# A nanobody against a helix-turn-helix domain protein

The target was a helix-turn-helix domain protein from Eubacteriales.

Target sequence: MKIKQDKRRFDFHDIGLAIKRAREASGMTQEQLAYIVDRAPRTIMYNENDGQHPSLNTFYQMVTMFDISVDQYFYPSKNKGTIP

Starting nanobody, numbered sequentially along the chain: QVQLVESGGGLVQTGGSLRLSCAASGRTFSRLGMGWFRQAPGKEREFVSSINTRGLYTFYANSVKGRFTISRDNAKNTVYLQMNSLKAEDTAVYYCAAISGPPPFSLNEGNYDYWGQGTQVTVSS

Modelled complex:
Amino acid sequence: MKIKQDKRRFDFHDIGLAIKRAREASGMTQEQLAYIVDRAPRTIMYNENDGQHPSLNTFYQMVTMFDISVDQYFYPSKNKGTIP
Amino acid sequence: QVQLVESGGGLVQTGGSLRLSCAASGRTFSRLGMGWFRQAPGKEREFVSSINTRGLYTFYANSVKGRFTISRDNAKNTVYLQMNSLKAEDTAVYYCAAISGPPPFSLNEGNYDYWGQGTQVTVSS
Repeated sequence: MKIKQDKRRFDFHDIGLAIKRAREASGMTQEQLAYIVDRAPRTIMYNENDGQHPSLNTFYQMVTMFDISVDQYFYPSKNKGTIP
Repeated sequence: QVQLVESGGGLVQTGGSLRLSCAASGRTFSRLGMGWFRQAPGKEREFVSSINTRGLYTFYANSVKGRFTISRDNAKNTVYLQMNSLKAEDTAVYYCAAISGPPPFSLNEGNYDYWGQGTQVTVSS
């Protein structure tokens, strides 16, 4: 019996859109958010629009800033019927 | 419903300091984003500062950045505005405001659901 590699890669597109929607609803520009988290505005654009992964620290800052729950993005199959 | 009551306004000399307080009544204060706005006579009301629900992120208008500090105490249902190095152009009625849902804070006054009656701050030279 062989142990299989886990080949899954996290798809950031949905949570990137959640960040974008929260930023827009709060009245912030990508430039303002980028300044707060100490990143280039283009980096925020790629995180929000293209599903590029932020660093763990930037991710933490953005989801805690906007009160975005991350559980639904990591555990969608275990929370059938309870995931918003 | 949420009721907001500002206090701490008054007359102060240029270069002086004041601390505004805003007491909120309501069991859900920790889920409210809080903001301060001000209106000088004959002018539009303008954004001063906001703080998210958990107090982790604070936001300031450029005109007050470095001089004013917003903070909150969720155990006391109170938000504060510490105003230092006051200038004549800071003279205004200051309003506390709260936003009760997504987003957890806003730079735009139109997103705020609850407003206090205001407290007058007058800075004399």

All structures and changes in binding were computed predictions, and none was confirmed by measurement.

## The CDR2 and CDR3 contacts

The first candidate combined Y57R in the binder's CDR2 with P104R in CDR3, and with these in place it was predicted to bind far worse. Y57 had rested against target I36 and M65, and P104 against target F66 and D67, but the variant could not be placed reliably. Charged side chains may have suited these partly nonpolar sites poorly, though neither replacement could be blamed alone.

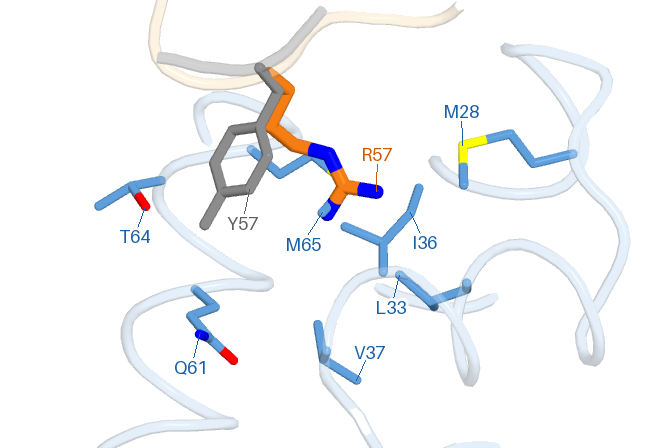
Y57R laid onto the earlier pose near target I36 and M65, with the old side chain gray, the new one orange and target residues blue. The close-ups each come from a single predicted structure, whose polar contacts are dashed; the discussion ignores those that don't recur across predictions.

The thing to know about N111I in CDR3 was that it left the predicted interaction about the same. The asparagine's hydrogen bond to the backbone of target A25 gave way to a glancing touch, while binder T53 gained packing against target D67. That bond appeared dispensable, and the starting design remained the incumbent.

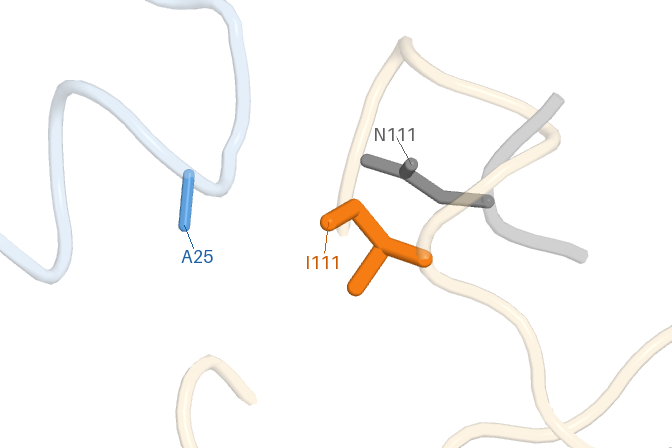
N111I beside target A25.

Bearing L107G in CDR3, the binder was modelled to bind far less strongly. L107 had formed a main-chain hydrogen bond with the backbone of target S26, and no dependable pose survived its replacement. Glycine can make the same bond, so the likelier cause was a more flexible loop or the missing side chain.

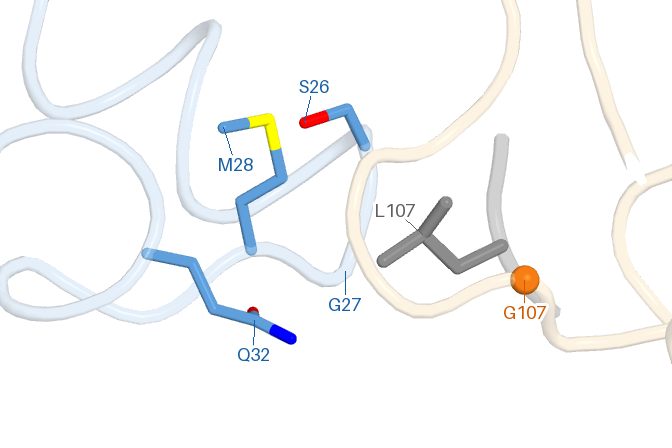
L107G laid onto the earlier pose near target S26, G27 and M28.

After Y57F, the binder showed a loss in predicted affinity relative to the incumbent. Phenylalanine kept the ring that had lain against target I36 and M65, yet the binding mode became uncertain. This suggested a role for the tyrosine hydroxyl, although the contacts did not reveal one.

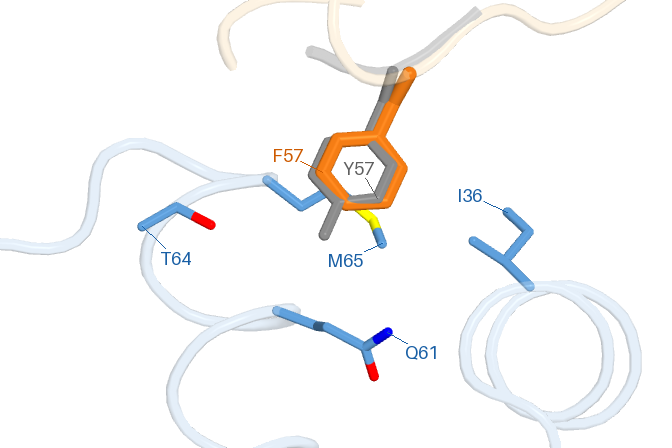
Y57F among target I36, Q61, T64 and M65.

The variant with T53Y in CDR2 and N111E was dropped, with weaker computed binding. The original residues had made hydrogen bonds to target D67 and the backbone of target A25, respectively; their successors could not be located with confidence. Bulk at 53 or negative charge at 111 might have been responsible.

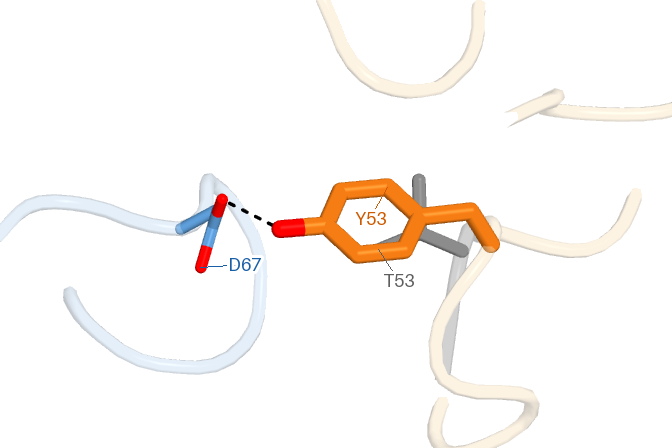
T53Y beside target D67.

The candidate with F105Y and S106T in CDR3 probably bound far worse, according to the prediction. F105 had nestled among target S26, M28, M65 and F66, while S106 only brushed target A25 and S26. No convincing complex emerged. Burying a hydroxyl in a mostly nonpolar site was a plausible cost, but the added branch at 106 could also have contributed.

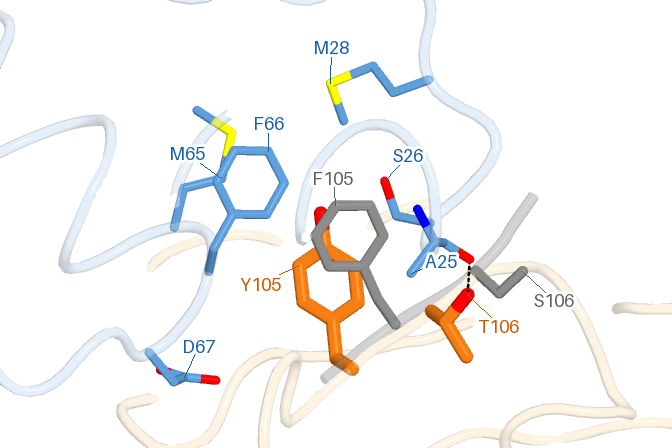
F105Y and S106T near target S26, M28, M65 and F66.

## The target loops at D67 and G27

With P104K and L107K in place, the binder was predicted to bind better, and it became the incumbent. Where proline had touched target F66 and D67, K104 lay along D67 and formed a salt bridge with it. K107 preserved the main-chain bond to target S26, leaned on target G27 and hydrogen-bonded to its backbone.

Elsewhere, binder F59 reached target Q32, binder P103 reached target F66, and binder N108 took over from N111 in bonding to the backbone of target A25. Binder T53 lost its bond to target D67, and binder F105 its contact with target S26. Lysine's long chain and terminal charge seemed suited to an acidic residue and accessible backbone, but the two replacements shared the credit.

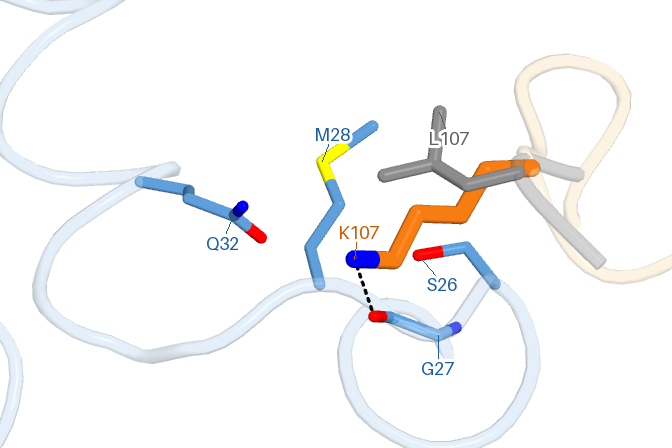
L107K near target S26, G27, M28 and Q32.

The notable thing about F59W in CDR2 was that it strengthened the predicted interaction, and it was carried forward with both lysines. F59 had contacted target Q32 and I36, whereas tryptophan lay across target S26, G27 and M28. Its broader ring may have covered this turn out of the helix well enough to outweigh several losses: binder K107's hydrogen bond to target G27, and the packing of binder Y57 and N108 against target Q61 and S26, respectively.

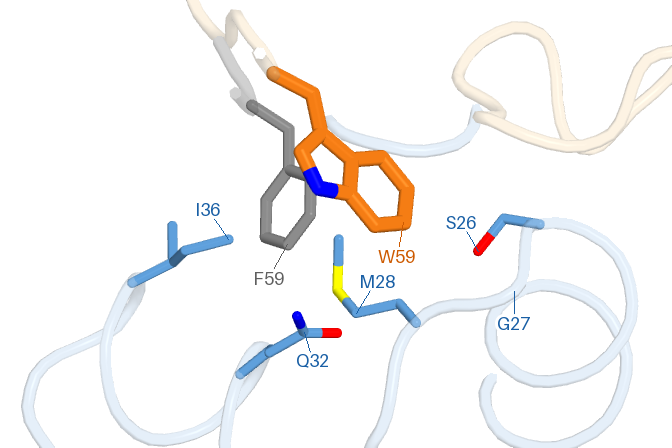
F59W with target S26, G27, M28, Q32 and I36.

## The target helix from A22 to S26

Bearing P103I in CDR3, the binder was expected to bind less strongly than the incumbent. Isoleucine retained proline's contacts with target A22, A25 and S26 but missed target F66, and neighbouring binder K104 lost its salt bridge to target D67. The branched residue may have shifted the loop enough to separate that charge pair.

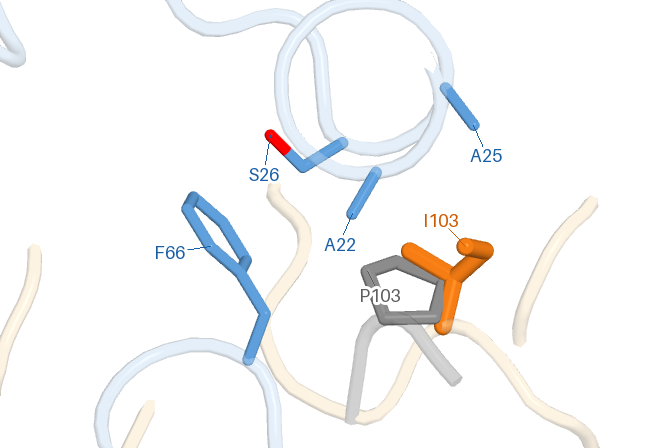
P103I against target A22, A25, S26 and F66.

After W59V and P103L together, computed affinity fell sharply. W59 had covered target S26 through M28, and P103 had spanned target A22, A25, S26 and F66, but the candidate had no trustworthy placement. Valine offered much less surface than tryptophan and leucine needed more room than proline, so either could have spoiled the fit.

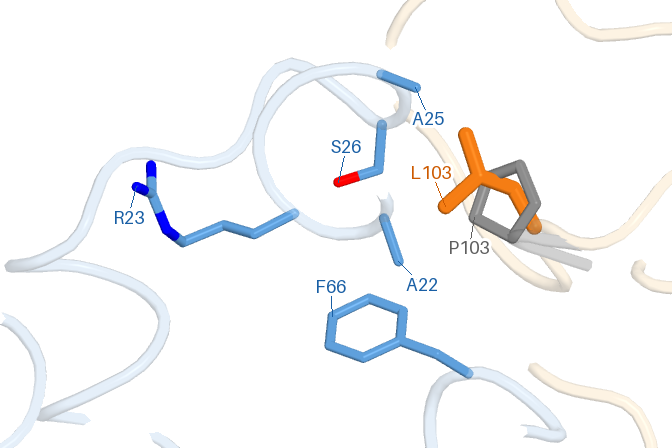
P103L near target A22, A25, S26 and F66.

The S106D variant was discarded, with far worse predicted binding. In the incumbent, S106 sat against target S26 and hydrogen-bonded to its backbone; with aspartate, the binder's position was unresolved. A carboxylate ordinarily cannot donate a hydrogen bond as serine can, and it may have been repelled by the carbonyl oxygens at the end of the target helix.

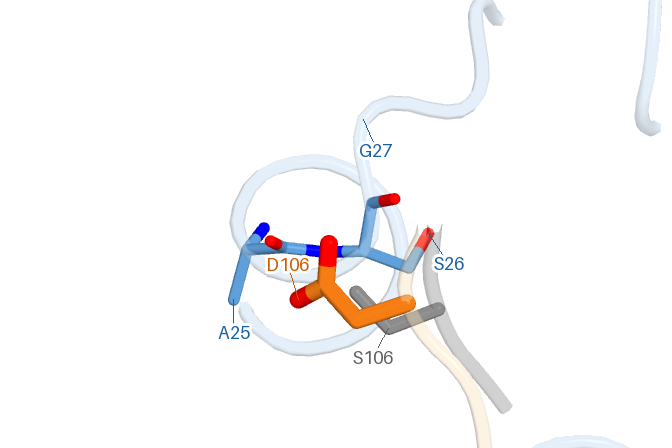
S106D laid onto the earlier pose beside target A25, S26 and G27.

The P103S variant probably bound about equally well, by prediction, and the incumbent stayed. Serine gave up proline's packing against target A25, S26 and F66, but still touched target A22 and hydrogen-bonded to its backbone. Binder N111 also regained its bond to the backbone of target A25. Polar contacts apparently compensated, which suggested that losing F66 did not by itself explain the isoleucine result.

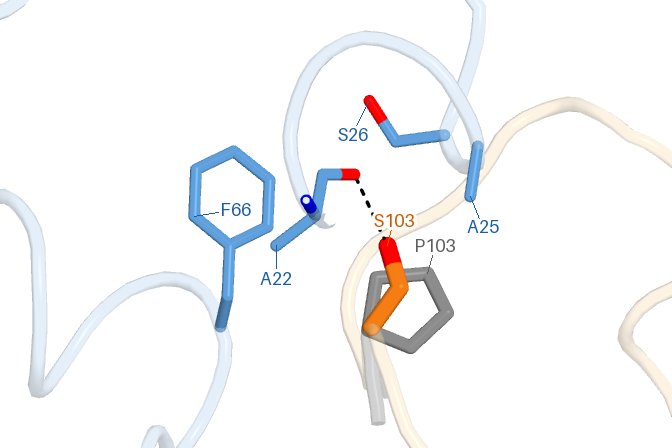
P103S with target A22, A25, S26 and F66.

With W59Y and P103D in place, the binder was modelled to bind far worse. No reliable pose remained to show whether the contacts around target G27 and A22 had survived. Tyrosine's smaller ring may have covered less of the turn, and aspartate may have been costly to bury against the helix, but their effects were not separated.

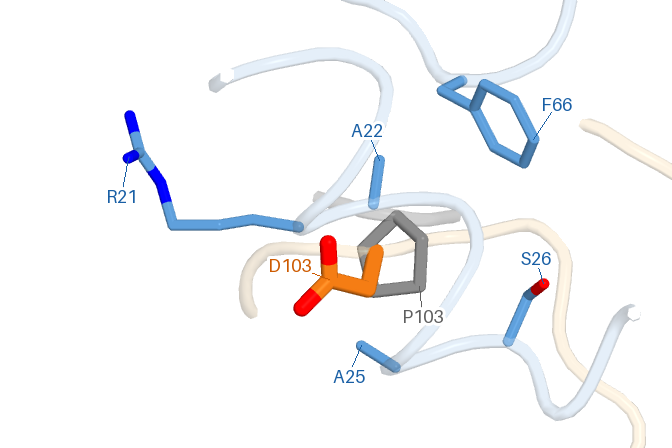
P103D near target R21, A22, A25 and F66.

## The nonpolar patch and its polar rim

The point about F105M was that it weakened the computed interaction. Phenylalanine had contacted target M28, M65 and F66 together, while methionine reached only M65. Binder K104 picked up a contact with target F66, without making up the difference. The site seemed to need the shape of a flat ring as well as hydrophobicity.

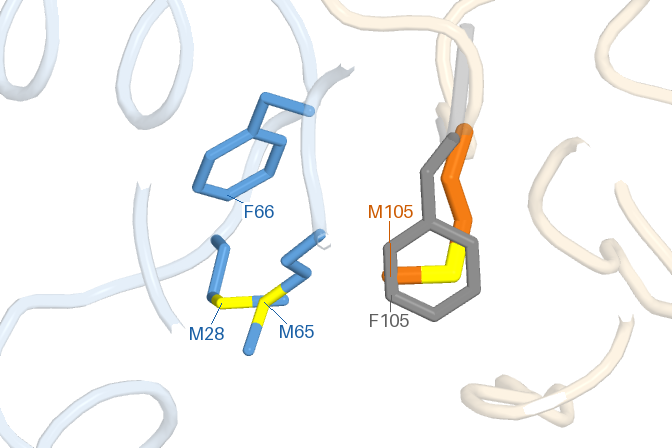
F105M among target M28, M65 and F66.

Bearing N108S and N111L in CDR3, the binder was predicted to bind much less strongly. N108's hydrogen bond to the backbone of target A25 disappeared, and the shorter serine scarcely reached the target. L111 settled against A25, which N111 had only grazed, and binder S106 gained a bond to that residue's backbone. Losing N108 may have mattered, but the contacts did not explain so large a decline.

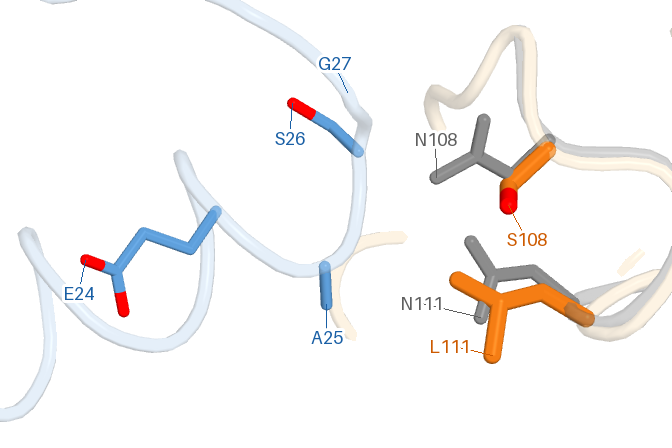
N108S and N111L beside target E24, A25, S26 and G27.

After S106L, the binder showed a large loss in modelled affinity. The replacement removed the hydroxyl at a position that had bonded to the backbone of target S26, and the complex could no longer be confidently defined. Together with S106D, this suggested a close-fitting site for a small, neutral hydrogen-bond donor.

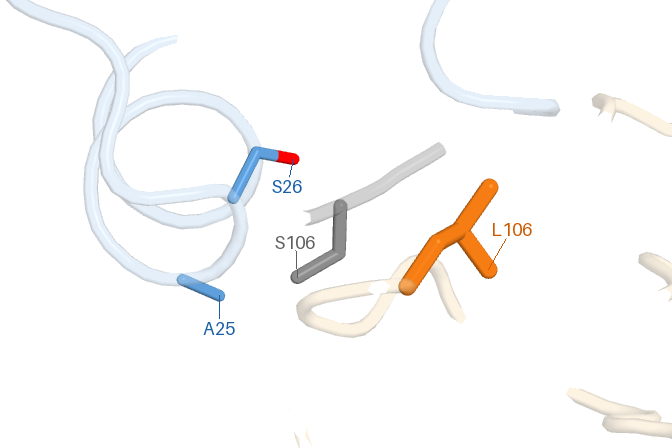
S106L beside target A25 and S26.

The variant combining W59F and K107G was set aside, its predicted binding far weaker. W59 and K107 had both lain against target G27, with K107 also bonded to the backbone of target S26; the new residues had no dependable placement. The decline was consistent with earlier candidates, in which phenylalanine at 59 trailed tryptophan and glycine at 107 fared badly.

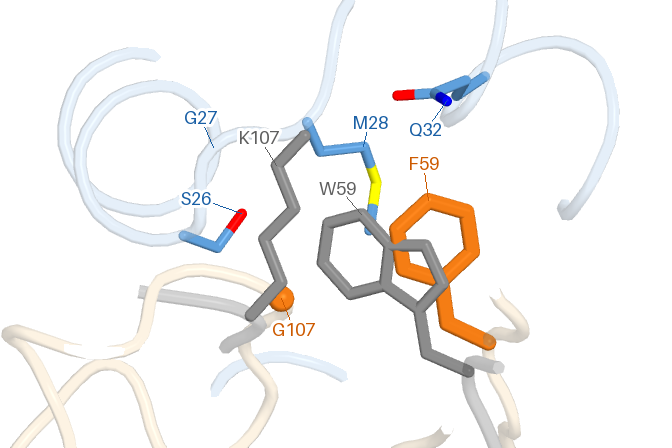
W59F and K107G near target S26, G27, M28 and Q32.

## The target surface from T64 to I68

The candidate with Y57F and F105Y probably bound far worse, as computed. It removed a hydroxyl from the ring against target I36 and M65 and added one to the ring among target M28, M65 and F66, leaving the pose uncertain. Y57F had already been unfavorable alone, whereas F105Y appeared only in pairs, so its own cost remained an inference.

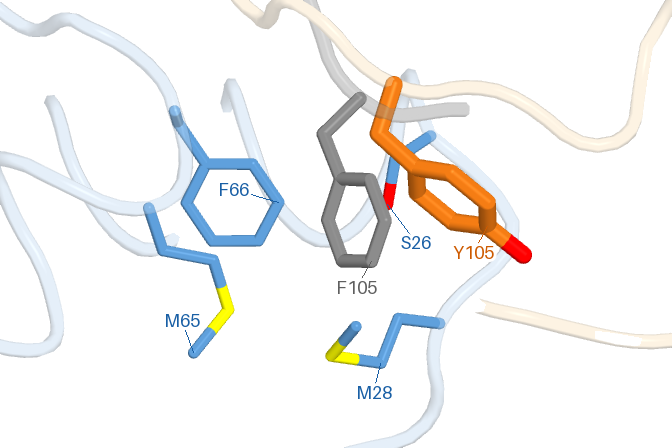
F105Y laid onto the earlier pose among target S26, M28, M65 and F66.

With R54Y in CDR2 and P102V in CDR3 in place, the binder was predicted to bind better and became the incumbent. R54, salt-bridged to target D67 in the starting design, had by then only a faint contact with target T64. Tyrosine both rested against T64 and hydrogen-bonded to it. P102 had skimmed target F66 and D67, whereas valine met the nonpolar target I68.

Binder K104 also gained a main-chain bond to the backbone of target F66, while binder N52 lost its bond to the backbone of target T64. The gain plausibly came from engaging marginal positions, though neither replacement was tested alone.

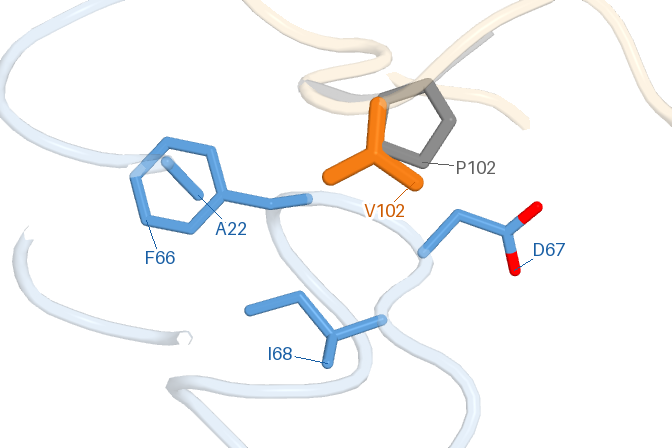
P102V near target F66, D67 and I68.

## What the predictions favored

The best design carried R54Y, F59W, P102V, P104K and L107K. It was predicted to bind far better than the start, with a confidently modelled interface.

Final sequence: QVQLVESGGGLVQTGGSLRLSCAASGRTFSRLGMGWFRQAPGKEREFVSSINTYGLYTWYANSVKGRFTISRDNAKNTVYLQMNSLKAEDTAVYYCAAISGVPKFSKNEGNYDYWGQGTQVTVSS

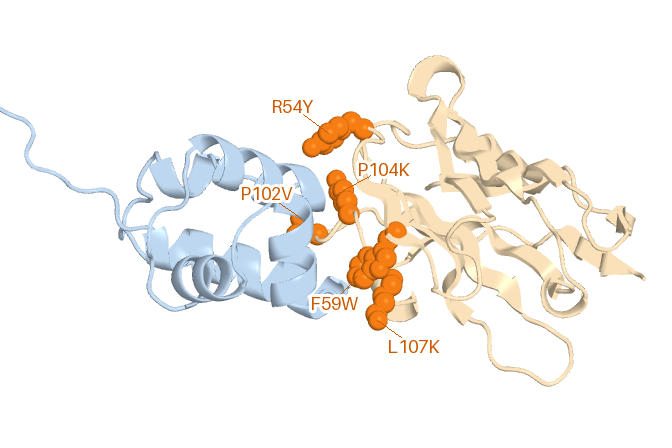
The whole final complex, with the target pale blue, the binder pale orange and side chains that differ from the start as orange spheres.

The predictions favored an aromatic core on the binder: phenylalanine at 105 among target M28, M65 and F66, tyrosine at 57 against target I36 and M65, and tryptophan at 59 across the target's turn from S26 to M28. Beside that core, they favored hydrogen bonds to the target backbone at A25 and S26, supplied by a small serine at binder position 106, the main chain of K107 and an asparagine at 108.

Along target T64 to I68, the preferred binder combination was tyrosine at 54, a compact nonpolar valine at 102 and lysine at 104 to pair with target D67, although each arrived in a double replacement. Binder position 103 accepted proline or serine, and fared worse with the larger isoleucine.

The clearest things to avoid in the binder, judged from single replacements, were glycine at 107, aspartate or leucine at 106, methionine at 105 and removal of the hydroxyl at 57. Paired replacements also argued, less directly, against a hydroxyl on the ring at 105, negative charge at 103 and a shorter side chain at 108.